Editing a nanobody against a LOB domain protein

The surface this nanobody covers is mostly helical, a mix of hydrophobic side chains and charges of both signs. It belongs to a LOB domain-containing protein from the fabids, a group of flowering plants.

Target: MSSGRCAACKYLRRKCPSDCIFSPYFPSNNPQRFAYVHKIYGANNVGKILKQVPVYLRTEAANSMHFEAQCRMEDKIVIS

Starting nanobody: QVQLQESGGGLVQAGGSLRLSCTASGRTDSIKAMGWFRQAPGKEREFVATVSFIIDRTDYADSVKGRFTISRDNAKNTVYLQMNSLKPEDTAVYYCAAGPIIVRRPSYGVPYWGQGTQVTVSS

Here is the predicted structure of the unmutated complex.
């Protein structure tokens, strides 16, 4: 069901354009996914990476960034 | 189809240096990052270093910071790993990795790996 803004645009408190680079990869039903990726990479870097990766590989790139961000958060908890 | 060719491995005494290189060839339009991992016998493959060609950002495992330097050749899809102050615990097979992104824990979808080059550090 459509909710208007993707998770990235909701997090960044902005309008979600029709050609939003984040929208296909950060759906509104998983806000934690973007929150993790934003903390580790930053929204600007995520956008740059997605735009320059070939379209057919963007889902895998987003999934890789998400998994990496989760792992870094887990390592941080375990260490401290 | 991407082929990765590593070179520069060998035997070196503790405290010594080696320089690894890796060149990507074939259909390289998807290669936006390259990096190095290593695997010692009986251990899991572990992250060593990576460089993103998109944001020009390097990242290193804590165990190699200050001793190893990753760099790239802007004219080619080639990366280097300069390894200084080598220790016996650095002994491993070193694998080049390349893809749209390289992360510290490649669990899924790291698309290309080299065959590896042996680095042996004797005490």
């Amino acid at each position: 069901m459509s909710s208007g803004r993707c998770a990235a645009c909701k997090y960044l408190r902005r309008k979600c354009p029709s050609d939003c680079i984040f929208s296909p990869y950060f759906p509104s039903n998983n806000p934690q996914r973007f929150a993790y990726v934003h903390k580790i990479y930053g929204a600007n870097n995520v956008g740059k990476i997605l735009k320059q990766v070939p379209v057919y590989l963007r889902t895998e790139a987003a999934n890789s960034m998400h998994f990496e961000a989760q792992c870094r958060m887990e390592d941080k908890i375990v260490i401290s | 189809q991407v082929q990765l060719q590593e070179s520069g491995g060998g035997l070196v005494q503790a405290g010594g240096s080696l320089r690894l290189s890796c060149t990507a060839s074939g259909r390289t339009d998807s290669i936006k990052a390259m990096g190095w991992f290593r695997q010692a016998p009986g251990k899991e493959r572990e992250f060593v270093a990576t460089v993103s060609f998109i944001i020009d950002r390097t990242d290193y495992a804590d165990s190699v910071k200050g001793r190893f330097t990753i760099s790239r050749d802007n004219a080619k899809n080639t990366v280097y790993l300069q390894m200084n102050s080598l220790k016996p615990e650095d002994t491993a097979v070193y694998y080049c990795a390349a893809g749209p992104i390289i992360v510290r824990r490649p669990s899924y979808g790291v698309p290309y790996w080299g065959q590896g080059t042996q680095v042996t550090v004797s005490s």

Residues are numbered sequentially along each chain, not by an antibody scheme. Every structure and binding change here comes from computation, with no measurement to confirm it. Edits are always to the nanobody, and each round is made from, and compared with, the best design so far.

Round 1. What do D59->N and R104->K do? D59, in the CDR2 loop, forms a salt bridge with target R72. R104, in CDR3, lies against target E68 and hydrogen bonds to it through the backbone, close to R72's like charge.

Prediction: The variant binds much more weakly and has no reliable pose. Losing D59's charge or arginine's reach could be responsible.

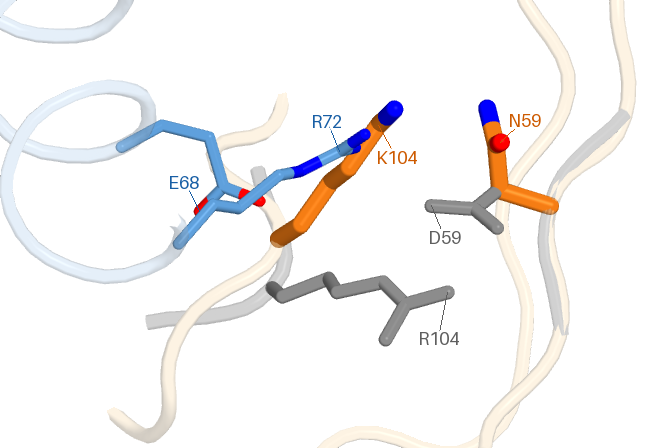
R104->K and D59->N overlaid on the earlier pose near E68 and R72, with old side chains gray, new ones orange and target residues blue. Throughout, dashed lines are the polar contacts of just the one model drawn; the discussion ignores those that don't recur across predictions.

Round 2. How about I54->L, R105->K and Y108->E? In CDR2, I54 rests on target K48, I49 and Q52. In CDR3, R105 touches target C71 and pairs with D75, while Y108 grazes E60 and S64.

Prediction: Binding is reduced, and the pose is uncertain. The new glutamate may be repelled by target E60.

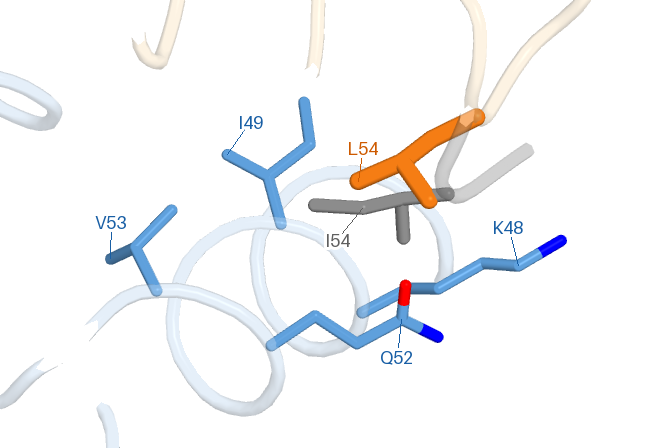
I54->L beside target K48, I49, Q52 and V53.

Round 3. What happens with P100->N and S107->G in CDR3? P100 sits against target V53 and L57, and S107 brushes F67.

Prediction: The pair is very harmful, leaving no dependable pose. Both edits could loosen the loop, and asparagine is a polar partner for a greasy patch.

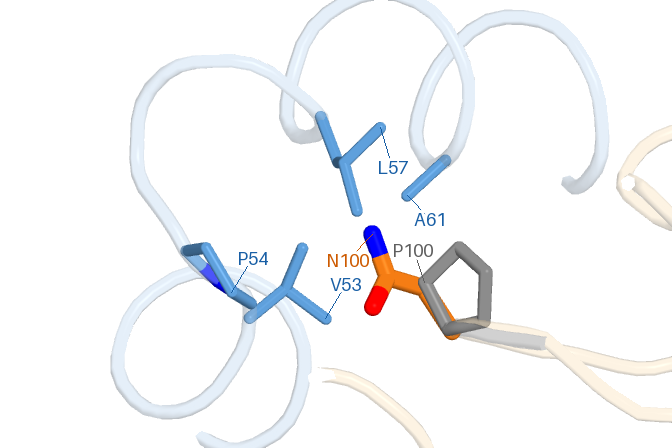
P100->N overlaid on the earlier pose near target V53, P54, L57 and A61.

Round 4. What about D59->F, P100->K and R104->N? The original residues meet target R72, the V53/L57 patch and E68, respectively.

Prediction: Binding is far weaker, with no clear placement. A salt bridge and hydrophobic packing are both at stake, so the cause is unresolved.

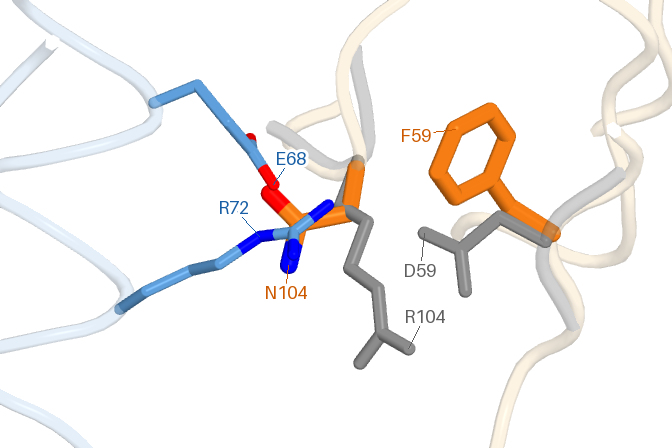
R104->N and D59->F overlaid on the earlier pose near target E68 and R72.

Round 5. How do two tyrosines, I55->Y and R104->Y, fare? I55, in CDR2, leans on target N45 and K48, and R104 on E68.

Prediction: Binding drops sharply, and the model cannot settle on a pose. The rings may fit poorly, and position 104 loses its charge beside an acid.

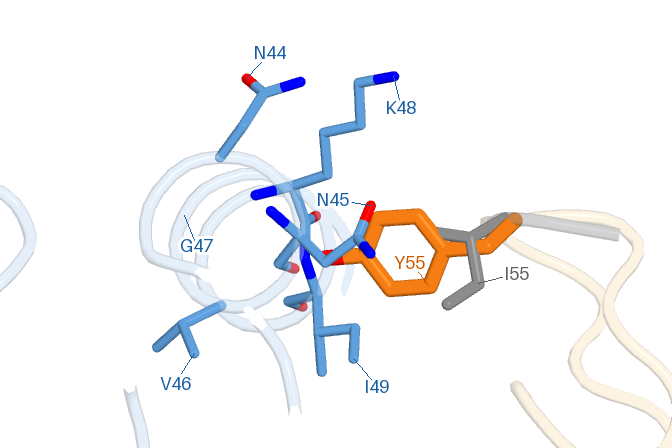
I55->Y overlaid on the earlier pose along target N44 to I49.

Round 6. What follows from K32->H and S107->Y? K32, in CDR1, only skims target Q52, V53 and P54, as S107 does F67.

Prediction: The edits are harmful, and no trustworthy pose emerges. Such faint original contacts do not explain the loss.

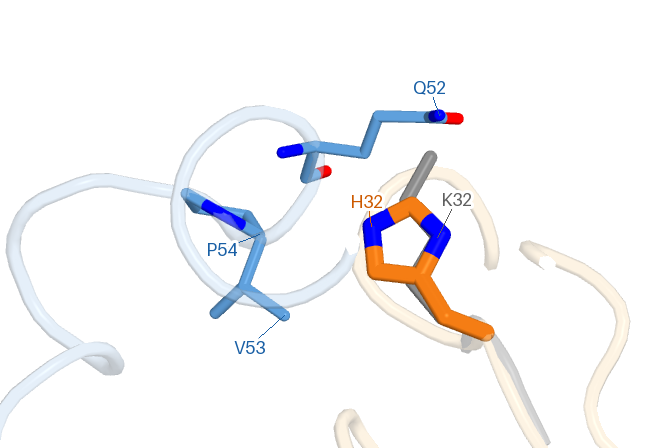
K32->H overlaid on the earlier pose near target Q52, V53 and P54.

Round 7. How does CDR2 take I55->F and D59->G? I55 contacts target N45 and K48, and D59 pairs with R72.

Prediction: The nanobody binds more weakly, its position unclear. A ring at 55 may again be awkward, though the missing acid could matter as much.

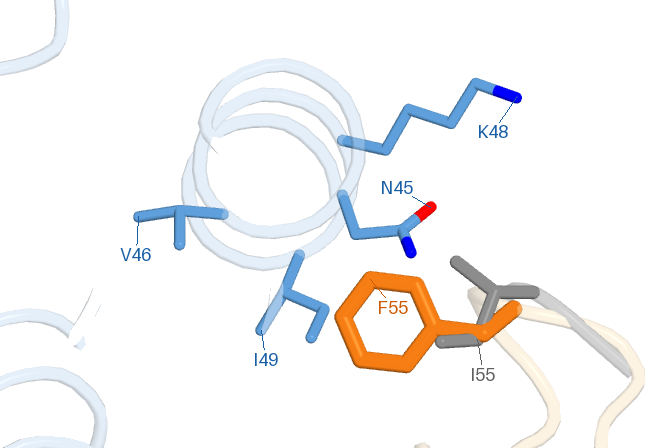
I55->F overlaid on the earlier pose near target N45, V46, K48 and I49.

Round 8. What do D29->F, K32->I and R104->Y bring? In CDR1, D29 grazes target P54 and K32 skims Q52 through P54, while R104 holds E68.

Prediction: Binding is greatly reduced, without a credible pose. R104->Y, shared with round 5, is a suspect but is never tested alone.

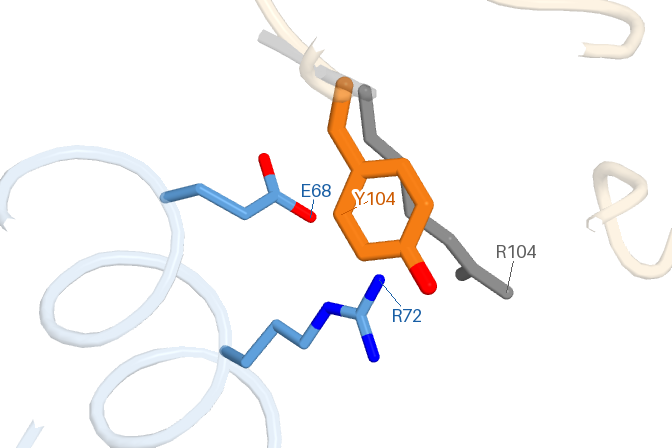
R104->Y overlaid on the earlier pose near target E68 and R72.

Round 9. And I54->F with R105->S? I54 nestles against target K48, I49 and Q52, and R105 reaches C71 and D75.

Prediction: The combination is very harmful, and its pose is unresolved. Serine cannot form the salt bridge, and phenylalanine may crowd the helix.

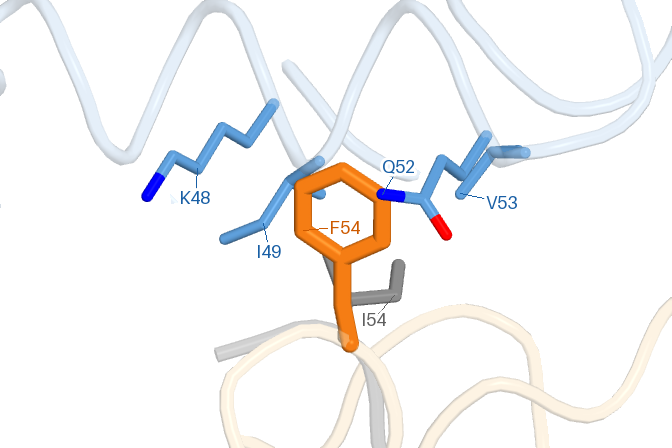
I54->F overlaid on the earlier pose near target K48, I49, Q52 and V53.

Round 10. What comes of K32->F and V110->I? K32 lightly touches target Q52, V53 and P54, and V110, in CDR3, just reaches E60.

Prediction: The variant binds more tightly and becomes the best design so far. F32 settles onto V53 and P54, while I110 makes no lasting contact. The binder's I101 gains target I49 and S64, and P100 lets go of V53. A ring covering hydrophobic surface is the likely benefit, though the edits are not separated.

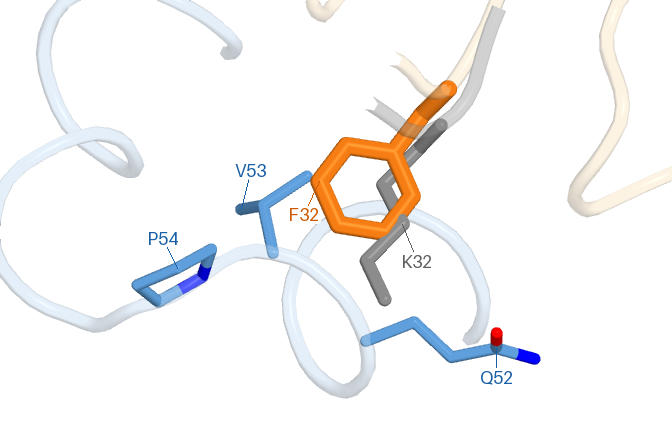
K32->F beside target Q52, V53 and P54.

Round 11. What is the effect of F32->N, R104->Q and Y108->K? F32 covers target V53 and P54, R104 now has a salt bridge to E68, and Y108 lies on S64 and F67.

Prediction: Binding is reduced. The pose shifts, N32 hydrogen bonds to Q52, Q104 hardly reaches E68, and K108 has no stable partner. The new hydrogen bond probably cannot repay the lost packing and charge pairing.

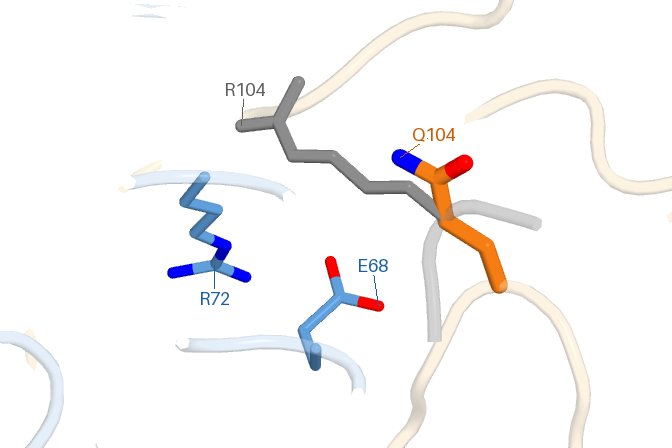
R104->Q beside target E68 and R72.

Round 12. What if Y108->K comes with G109->R? Y108 rests on target S64 and F67, and its neighbor G109 grazes E60.

Prediction: Binding is improved, and both edits are kept. K108 again finds no steady partner, but R109 lies along N63 and F67. Its long side chain seems to take over from the tyrosine, while bringing positive charge near acidic E60.

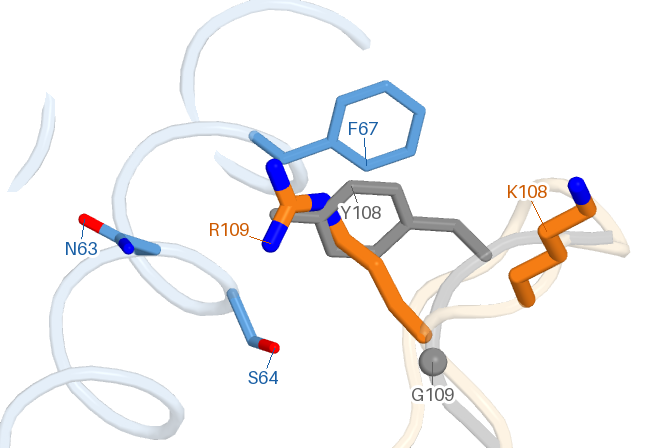
G109->R and Y108->K near target N63, S64 and F67.

Round 13. How do F32->L and I54->Q play out? F32 sits on target V53 and P54, and I54 on K48, I49 and Q52.

Prediction: The design binds much more weakly. In a shifted pose, L32 moves onto K48 and I49, Q54 only brushes N45 and K48, and the binder's I55 loses K48 and I49. The smaller leucine and polar glutamine may fail to hold this edge in place.

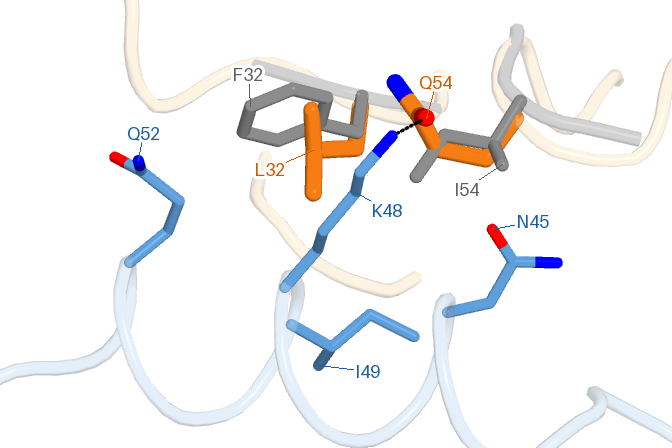
I54->Q and F32->L near target N45, K48, I49 and Q52, with the old binder overlaid on the new pose.

Round 14. What do S52->L, I101->M and V103->T change? S52, in CDR2, has no regular target contact. In CDR3, I101 sits among target I49, A61, S64 and M65, and V103 against S64, F67 and E68.

Prediction: The set is helpful, and all three carry forward. M101 keeps its neighbors and adds Y41, which L52 also grazes. T103 retains valine's contacts, and R109 gains S64. Flexible methionine may fill the hydrophobic pocket better, but it cannot be credited alone.

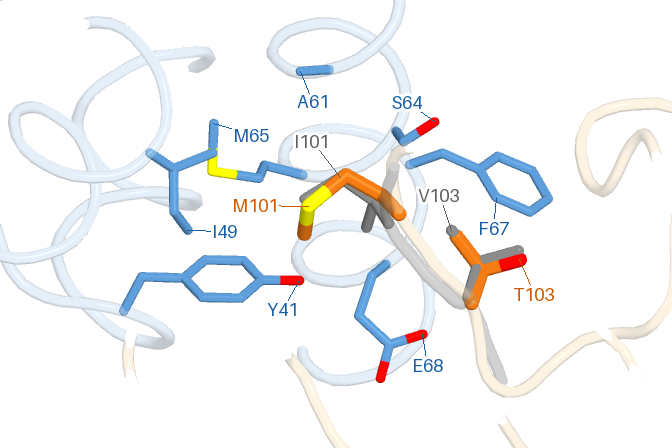
I101->M and V103->T among target Y41, I49, A61, S64, M65, F67 and E68.

Round 15. Where do F53->W, M101->L and R109->G lead? F53, in CDR2, has no steady target contact, and M101 occupies the pocket. R109 forms a salt bridge with target E60 and lies along N63, S64 and F67.

Prediction: Binding is far weaker. The pose moves, W53 remains unengaged, L101 keeps the pocket contacts except S64, and G109 merely skims L57. Removing arginine's packing and salt bridge is probably the main cost.

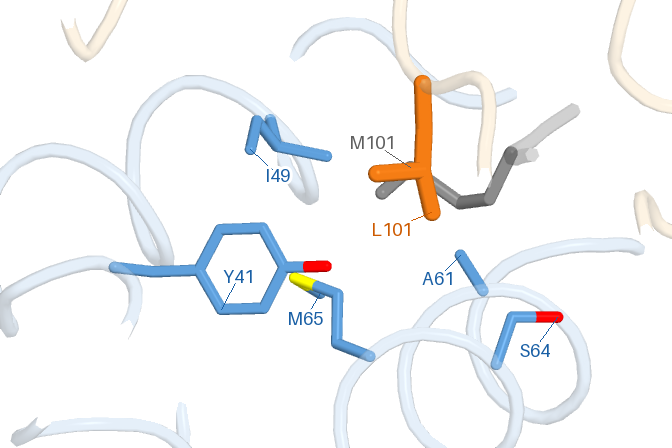
M101->L among target Y41, I49, A61, S64 and M65.

Round 16. What about a charge reversal, R104->E, with P111->A? R104 pairs with target E68 but sits near R72, while P111, in CDR3, has no lasting contact.

Prediction: Binding is reduced. E104 keeps the backbone hydrogen bond and pairs with R72, but now faces E68's like charge. A111 stays unengaged, and R109 loses N63 and S64. Pairing with E68 may be worth more, or losing proline may unsettle the loop.

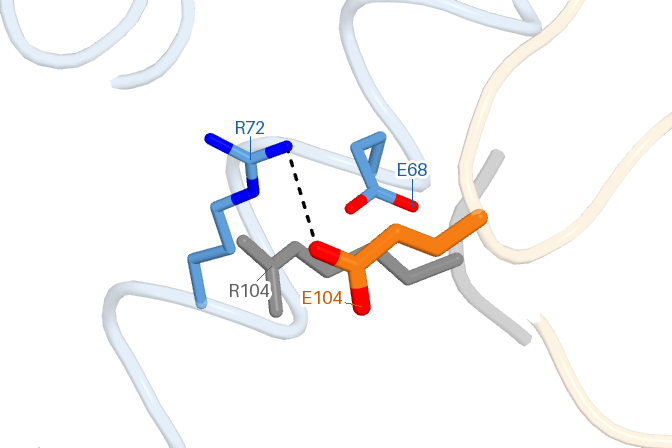
R104->E beside target E68 and R72.

Round 17. How do M101->Y and R109->T fare? M101 contacts target Y41, I49, A61, S64 and M65, and R109 spans E60, N63, S64 and F67.

Prediction: The pair is very harmful, and the model offers no firm pose. Tyrosine may be too bulky for the pocket, and threonine cannot replace the salt bridge.

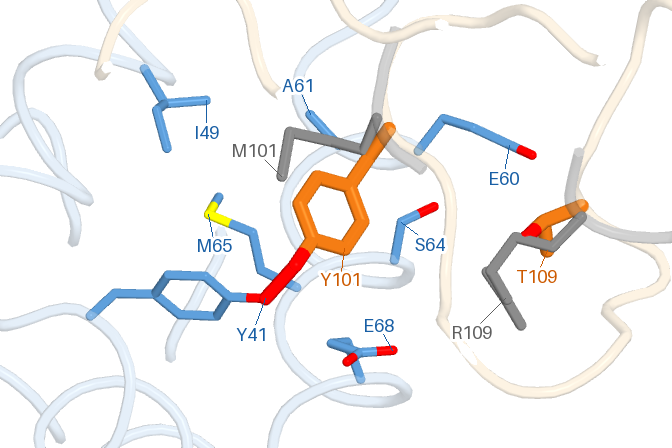
M101->Y and R109->T near target Y41, I49, E60, A61, S64, M65 and E68.

The best design overall comes from round 14 and carries K32->F, S52->L, I101->M, V103->T, Y108->K, G109->R and V110->I. It is predicted to bind much more tightly than the start, with moderate confidence in the modelled interface.

Final nanobody: QVQLQESGGGLVQAGGSLRLSCTASGRTDSIFAMGWFRQAPGKEREFVATVLFIIDRTDYADSVKGRFTISRDNAKNTVYLQMNSLKPEDTAVYYCAAGPMITRRPSKRIPYWGQGTQVTVSS

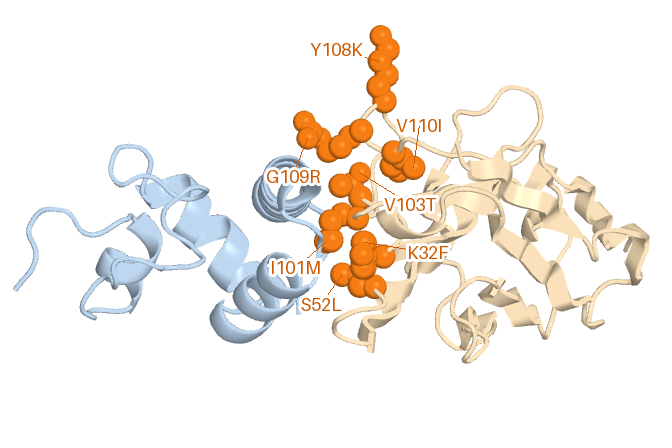
The final complex, with the target pale blue, the binder pale orange and side chains that differ from the start as orange spheres.

What does this target want? The predictions favor a hydrophobic center: binder M101 among target Y41, I49, A61 and M65, P100 on L57, and compact T103 against S64, F67 and E68. Beside it, they favor phenylalanine at 32 over target V53 and P54, and isoleucines at 54 and 55 against K48 and I49. They also favor arginines at 104, 105 and 109, paired with target E68, D75 and E60.

Replacing those arginines, putting rings at 54, 55 or 101, or placing polar residues at 32, 54 or 100 accompanies weaker predicted binding. Since every round combines edits, these are patterns across designs, and the worth of any single residue remains an inference.